The target is a Cupin 2 conserved barrel domain-containing protein from bacteria: MQHSKPAPVFTDNRGSITDILAKVPLDAVTIIRSNKGVVRGNHYHKNTVQWIYLQSGRLKSLTQTGDAPVVAGILEPGDLLLTEALEKHAIIALEDSEFFVFTHGPRGGDGYEDDTYPLEIPLEAVEIKLQA

The starting binder is a 118-residue nanobody: QVQLVESGGGLVQPGGSLRLSCVDSRSLVSSYVNNWYRQAPGKERELVAALSKSGRAYYADSVKGRFTISRDNAKNTVYLQMRDLKPEDTAVYYCNLDDSKRDISTPWGQGTQVTVSS

Predicted starting complex, target first:
Amino acid sequence: MQHSKPAPVFTDNRGSITDILAKVPLDAVTIIRSNKGVVRGNHYHKNTVQWIYLQSGRLKSLTQTGDAPVVAGILEPGDLLLTEALEKHAIIALEDSEFFVFTHGPRGGDGYEDDTYPLEIPLEAVEIKLQA
Amino acid sequence: QVQLVESGGGLVQPGGSLRLSCVDSRSLVSSYVNNWYRQAPGKERELVAALSKSGRAYYADSVKGRFTISRDNAKNTVYLQMRDLKPEDTAVYYCNLDDSKRDISTPWGQGTQVTVSS
């Protein structure tokens, strides 16, 4: 995953202008509101690339590529998180949160579900030793 | 309109046992990954057990060997059997049901308080 905080490209006494994304192809922009404690994701996509921009609240991200260790991150307002194709991900709302998802690839309706591959267990459990 | 209800918590002495239950009136527990989380005061909510749709169980290291997650499909109920309870197990316990293909999970309920003190 890539985690960044886009900076203003212009600031004066009227305020500021920030380019969240530039020169990238997008197929969809989605707004999501997650109540505190909601977990979303726990899946990966084969073709879909997503950027998550946090407008308000606070998110915890969990990502995993291949068999590497799960990486945790905290998103604050103004932060941007890239989840690549094949990257397993989960997003946990630490507070009531509103965020935008910028998508290249299938999004919305049947196309998104066809490119969504659920994990057997949540990423939070990936490092928990199996007891069967 | 309450969808998911946790119960079975209480005050118990160290070494004691409790069985927590989770019922959802609108969702079949067998169709979801079933999870138990806990949250102690001043701490973040943490996953303690998960039960996959295929029936495999996963546990946090802190509870392994002491807690058992299971479900009863006939009663549409998820259980967390807790044995050899310790003061550090004191928390509010929450369950949820998760369908990550559709990016849907049950909202958090009120939870059930477990207090372990001598």
């Amino acid at each position: 995953m890539q985690h960044s905080k886009p900076a203003p490209v212009f600031t004066d006494n009227r305020g500021s202008i920030t380019d969240i994304l530039a020169k990238v192809p997008l197929d969809a922009v989605t707004i999501i509101r997650s109540n505190k404690g909601v977990v979303r994701g726990n899946h990966y996509h084969k073709n879909t690339v997503q950027w998550i921009y946090l407008q308000s609240g606070r998110l915890k991200s969990l990502t995993q590529t291949g068999d590497a260790p799960v990486v945790a991150g905290i998103l604050e307002p103004g932060d941007l998180l890239l989840t690549e194709a094949l990257e397993k991900h989960a997003i946990i709302a630490l507070e009531d949160s509103e965020f935008f998802v910028f998508t290249h690839g299938p999004r919305g309706g049947d196309g998104y579900e066809d490119d969504t591959y659920p994990l057997e267990i949540p990423l939070e459990a990936v490092e928990i030793k199996l007891q069967a | 309109q309450v969808q998911l209800v946790e119960s079975g918590g209480g005050l118990v002495q160290p070494g004691g046992s409790l069985r927590l239950s989770c019922v959802d009136s609108r969702s079949l527990v067998s169709s979801y990954v079933n999870n138990w989380y806990r949250q102690a005061p001043g701490k973040e909510r943490e996953l303690v057990a998960a039960l996959s749709k295929s029936g495999r169980a996963y546990y946090a290291d802190s509870v392994k060997g002491r807690f058992t997650i299971s479900r009863d499909n006939a009663k549409n109920t998820v259980y967390l059997q807790m044995r050899d309870l310790k003061p550090e197990d004191t928390a509010v316990y929450y369950c949820n049901l998760d369908d990550s293909k559709r990016d849907i999970s049950t909202p958090w309920g009120q939870g059930t308080q477990v207090t372990v003190s001598s």

The site comprises a target strand and loop at G37–H43 and a stretch of loops and short helices from about E113 onward. Binder framework residues Y37 and L47 meet target E124, and binder W108 meets target G37. CDR2 lies against target E120 and I121, while CDR3 reaches target R40–H43 and E113–P118.

Numbering is sequential along each chain and follows no antibody scheme. All structures and binding effects here are computed, not measured. Each round mutates the best design so far, called the template.

Round 1 introduces V33W/S54H. In CDR1, V33 grazes target E120 and P122, and in CDR2, S54 hydrogen-bonds to E120. For this variant, binding probably deteriorates sharply. No reliable bound arrangement emerges, so its contacts are unknown. Crowding by tryptophan or loss of the serine's hydrogen bond could be responsible.

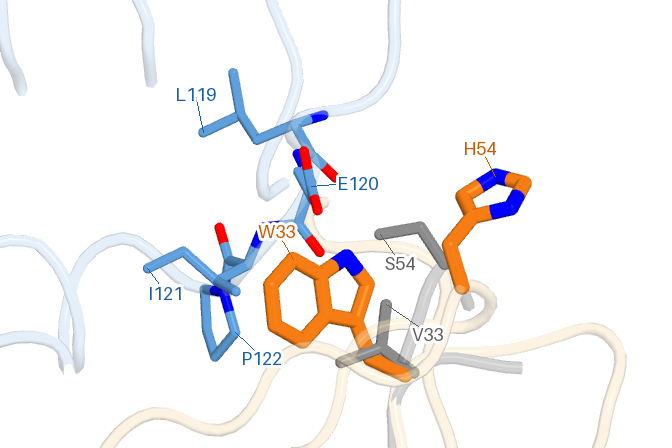
V33W/S54H laid onto the template's pose near target L119, E120, I121 and P122, with old side chains gray, new ones orange and target residues blue. Dashes in these pictures mark polar contacts in a single prediction; a bond that most other predictions lack is treated as absent in the text.

Round 2 tests Y59F/D103N. Y59 in CDR2 brushes target K129 and Q131, while D103 in CDR3 rests against target R40 and hydrogen-bonds to the G41 backbone. With these mutations, the complex is predicted to form less readily. Its geometry is uncertain, and the pair does not distinguish the lost hydroxyl from the lost charge.

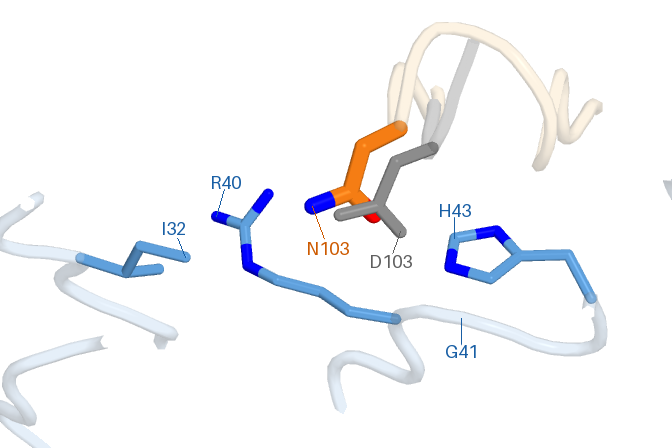
D103N with target I32, R40, G41 and H43.

Round 3 makes S52T/S100T. S52 in CDR2 contacts and hydrogen-bonds to target E120. S100 in CDR3 lies against target N42, hydrogen-bonds to that residue's backbone, and bonds to target H43 through its own. The binder carrying both threonines is predicted to underperform the template by a wide margin. It cannot be placed reliably, and either added methyl group might disturb the local fit.

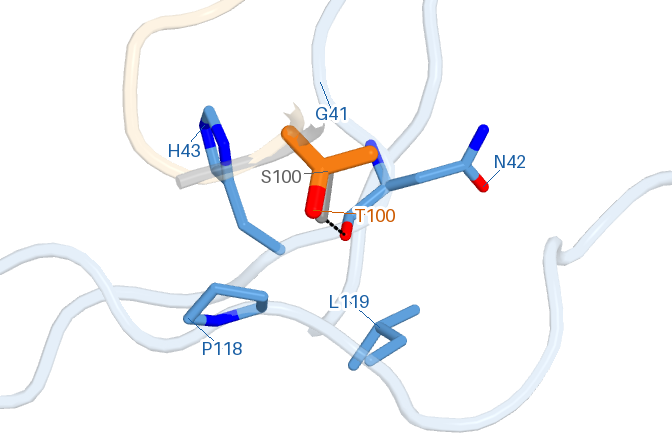
S100T with target G41, N42, H43, P118 and L119.

Round 4 applies S100N/D103H to the two CDR3 residues that hold target R40–H43. The variant's modelled binding falls far below the template's. No dependable contacts can be assigned, but both mutations replace side chains that bond to the target backbone, which may explain the loss.

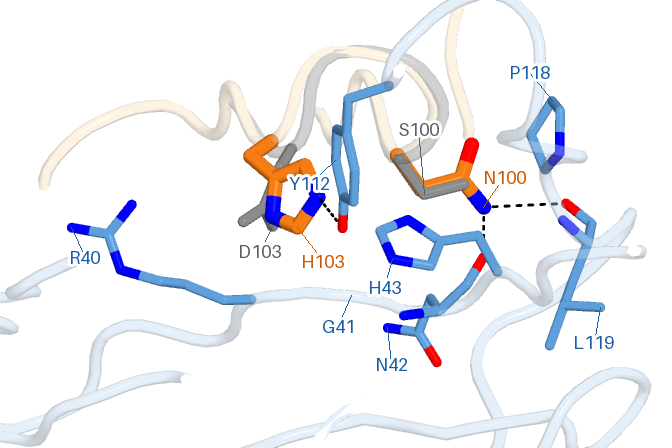
S100N/D103H with target R40–H43, Y112, P118 and L119.

Round 5 places S54Y/A57I in CDR2, where S54 hydrogen-bonds to target E120 and A57 only just reaches target Q131. The prediction flags a possible affinity loss. The bound position is unresolved. As in round 1, a ring at position 54 may fail to reproduce the serine's bond, though neither round isolates that change.

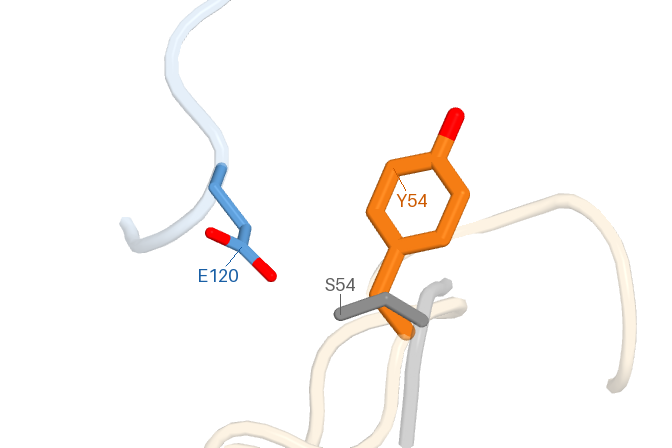
S54Y with target E120.

Round 6 introduces R56V/K101F. R56 in CDR2 grazes target E120, while K101 in CDR3 hydrogen-bonds to the backbone of target E113 and T116 and leans on P118. Binding probably deteriorates greatly, and no clear complex is obtained. Removing two positive charges near target glutamates is a plausible cause.

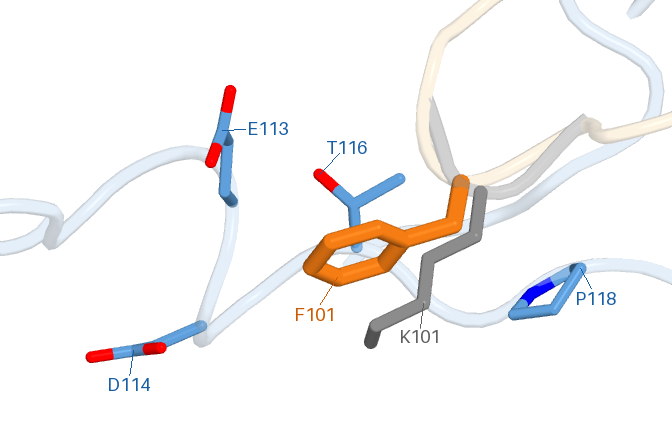
K101F with target E113, D114, T116 and P118.

Round 7 tests K101T/D103Y, replacing the lysine that touches target E113, T116 and P118 and the aspartate that touches target R40 and G41. The complex is expected to form far less readily. Its structure remains uncertain, but the result suggests that this part of CDR3 depends on the charge or shape of at least one of these residues.

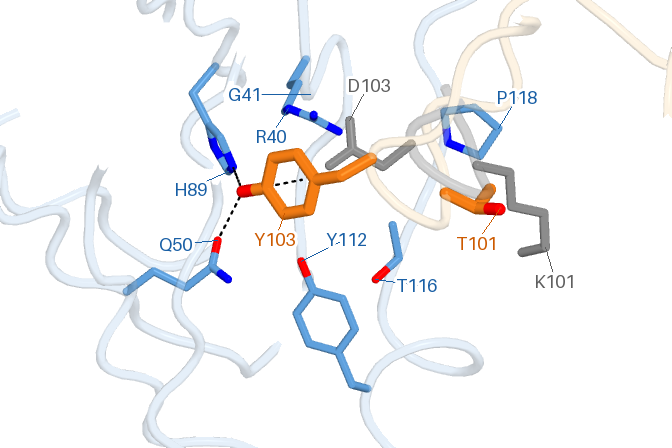
K101T/D103Y with target R40, G41, Q50, H89, Y112, T116 and P118.

Round 8 makes R56F alone, at the arginine that lightly touches target E120. The resulting binder is predicted to underperform the template and has no well-defined placement. A positive charge here may help by attracting the glutamate even without close contact.

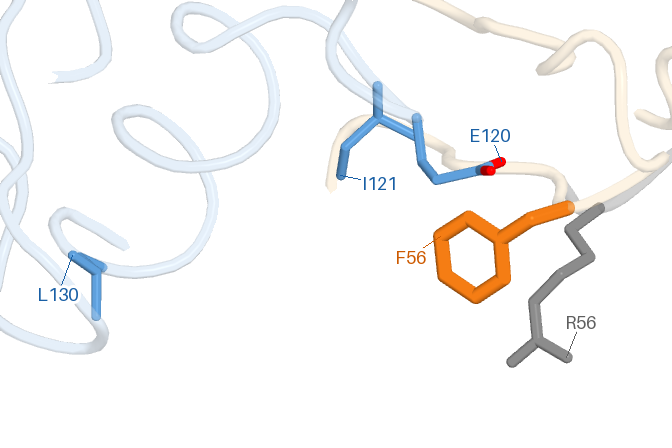
R56F with target E120, I121 and L130.

Round 9 applies S52D to a serine that contacts and hydrogen-bonds to target E120. The variant's computed binding falls below the template's. Its contacts cannot be established, but repulsion between the new carboxylate and E120 is a likely reason.

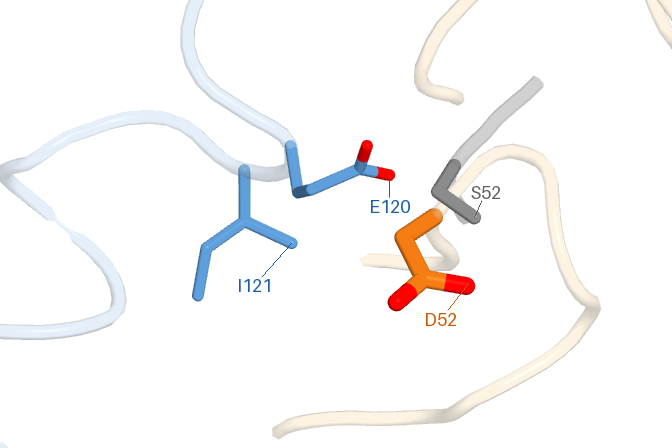
S52D with target E120 and I121.

Round 10 changes the same partner of target E120 by S52Y. The prediction points to a possible large affinity loss, with no trustworthy bound structure. Tyrosine retains a hydroxyl but carries it on a ring that is probably too bulky for this position.

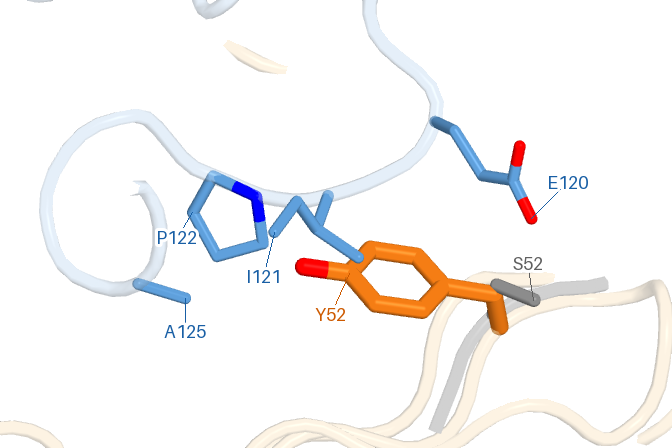
S52Y laid onto the template's pose near target E120, I121, P122 and A125.

Round 11 tests D103N alone, at the aspartate beside target R40 and G41. Binding probably deteriorates, and the variant's position is again uncertain. Asparagine is nearly the same size as aspartate, so the carboxylate itself seems to matter. This mutation could suffice to explain round 2.

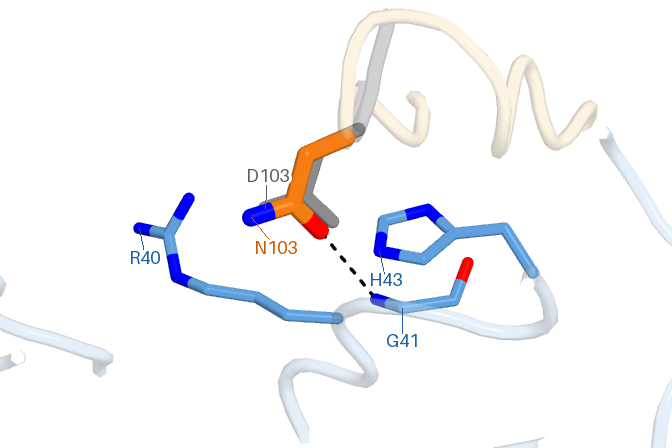
D103N with target R40, G41 and H43.

Round 12 introduces S100Y at the serine that engages target N42 and H43. With this mutation, the complex is predicted to form more readily, and the variant becomes the template. Y100 gives up the hydrogen bond to the N42 backbone but still lies against N42, keeps its backbone bond to H43, and now reaches target P118 and P122. Binder Y58 also gains contact with target A125. Aromatic rings fit well against prolines, and this added nonpolar contact probably outweighs the lost bond.

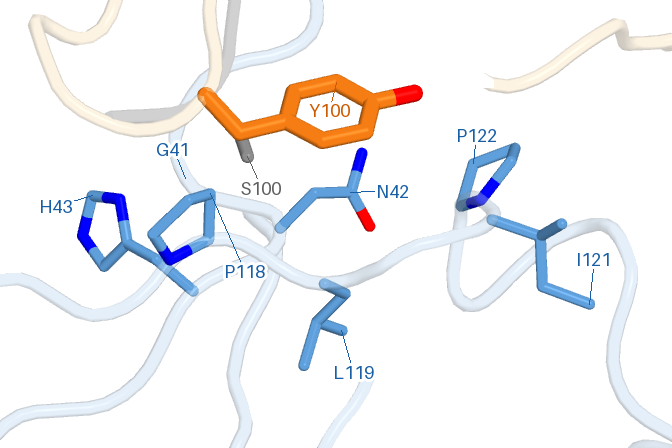
S100Y with target G41–H43, P118, L119, I121 and P122.

Round 13 makes K53R/Y59H in CDR2, where neither residue steadily touches the target in the current template. The binder carrying both is predicted to outperform the template and replaces it. R53 brushes target P118 and L119, and H59 forms a backbone-to-backbone hydrogen bond with target Q131. Binder D103 gains a backbone hydrogen bond to target R40, a salt bridge with R107 and a hydrogen bond to Y112. Meanwhile, binder K101 loses its bonds to target E113 and T116 and its contact with P118. The benefit may come from a resettling of the interface, and cannot be assigned to either mutation.

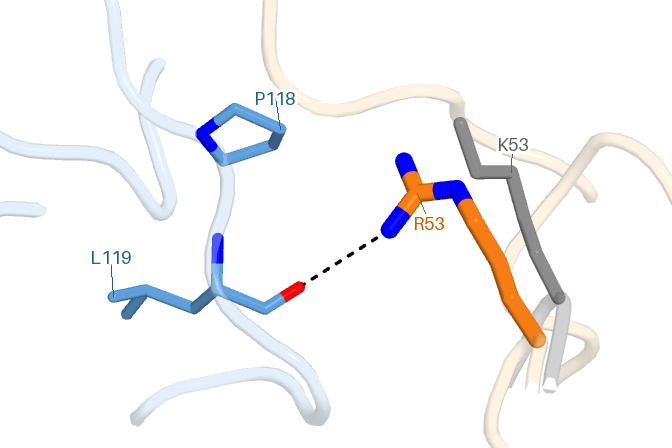
K53R with target P118 and L119.

Round 14 tests S52T/R56K. In this template, S52 rests against target E120 and R56 grazes target A132. The variant's predicted binding exceeds the template's, and both mutations are carried forward. T52 and K56 touch the same partners as before, so the contacts do not explain the gain. Threonine is evidently tolerated at position 52 here, suggesting that the loss in round 3 reflects S100T or the different background.

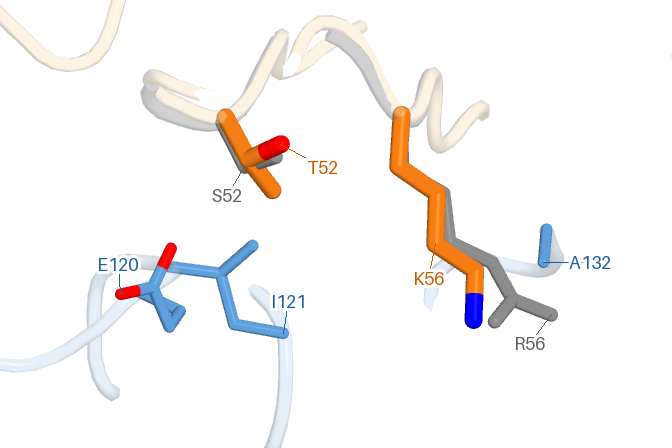
S52T/R56K with target E120, I121 and A132.

Round 15 places L28I/V29S in CDR1, at positions with no lasting target contact. The prediction flags a possible large affinity loss, and the template is retained. Neither new residue engages the target. Binder R53 and K101 gain contact with target P118, and K101 bonds to the target T116 backbone while leaving E113. These shifts do not readily explain the loss, which might arise from altered CDR1 shape.

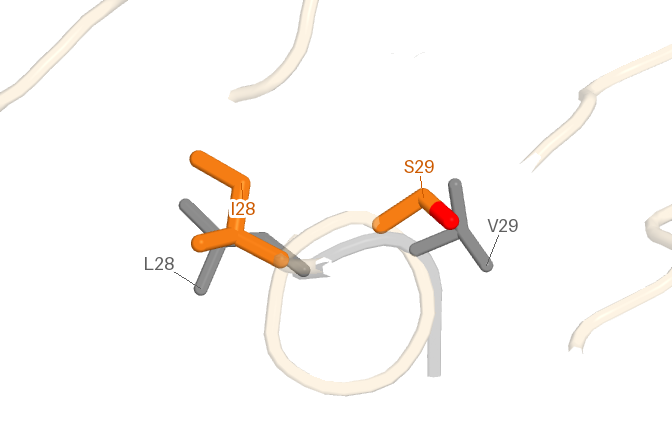
L28I/V29S, with no target residue close enough to draw.

Round 16 introduces S31L/N34L, also at CDR1 positions without steady target contact. For this variant, binding probably deteriorates markedly. Neither leucine engages the target, and the only change in contacts is that binder K101 meets target P118. The cause is unclear, though the original polar residues may support the binder's loop structure.

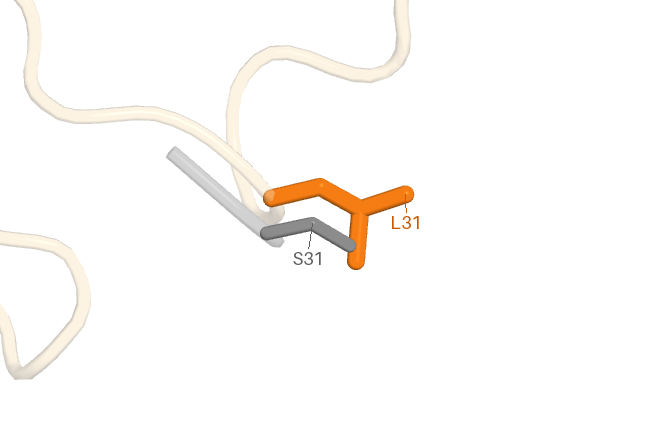
S31L, with no target residue close enough to draw.

The best design is the round 14 variant, which carries S52T/K53R/R56K/Y59H/S100Y and is predicted to bind far better than the starting nanobody, with a confidently modelled interface: QVQLVESGGGLVQPGGSLRLSCVDSRSLVSSYVNNWYRQAPGKERELVAALTRSGKAYHADSVKGRFTISRDNAKNTVYLQMRDLKPEDTAVYYCNLDDYKRDISTPWGQGTQVTVSS

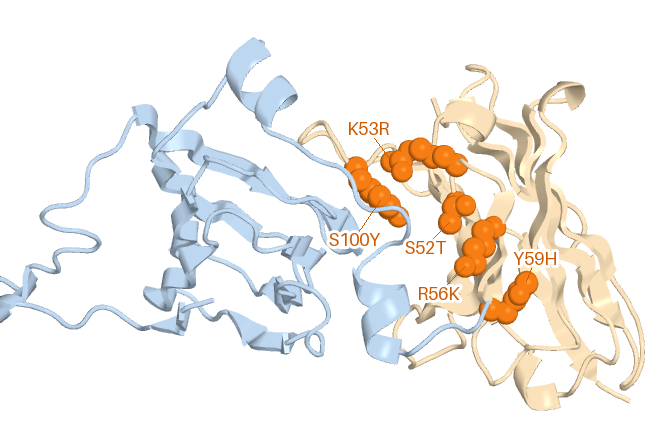
The whole final complex, with the target pale blue, the binder pale orange and side chains that differ from the start as orange spheres.

Against this target, the predictions favor a CDR3 with tyrosine at position 100, spanning target N42, P118 and P122, and aspartate at 103, engaging target R40, R107 and Y112. Single mutations support both choices. Between them, binder K101 and R102 lie against target E113.

In CDR2, they favor a small hydroxyl-bearing residue at 52 beside target E120 and, apparently, a positive charge at 56. R53 and H59, tested only together, bond to the backbone of target L119 and Q131, respectively. Binder Y58 covers target I121 and L130–A132. In the framework, Y37 and L47 meet target E124, K64 meets target Q131 and A132, and W108 meets target G37, although no round tests Y58 or these framework residues.

The predictions disfavor an acid or a bulky ring at binder position 52, phenylalanine at 56 and loss of the carboxylate at 103. Paired mutations also argue, less specifically, against rings at 54 and for leaving CDR1 intact, even though it scarcely touches the target.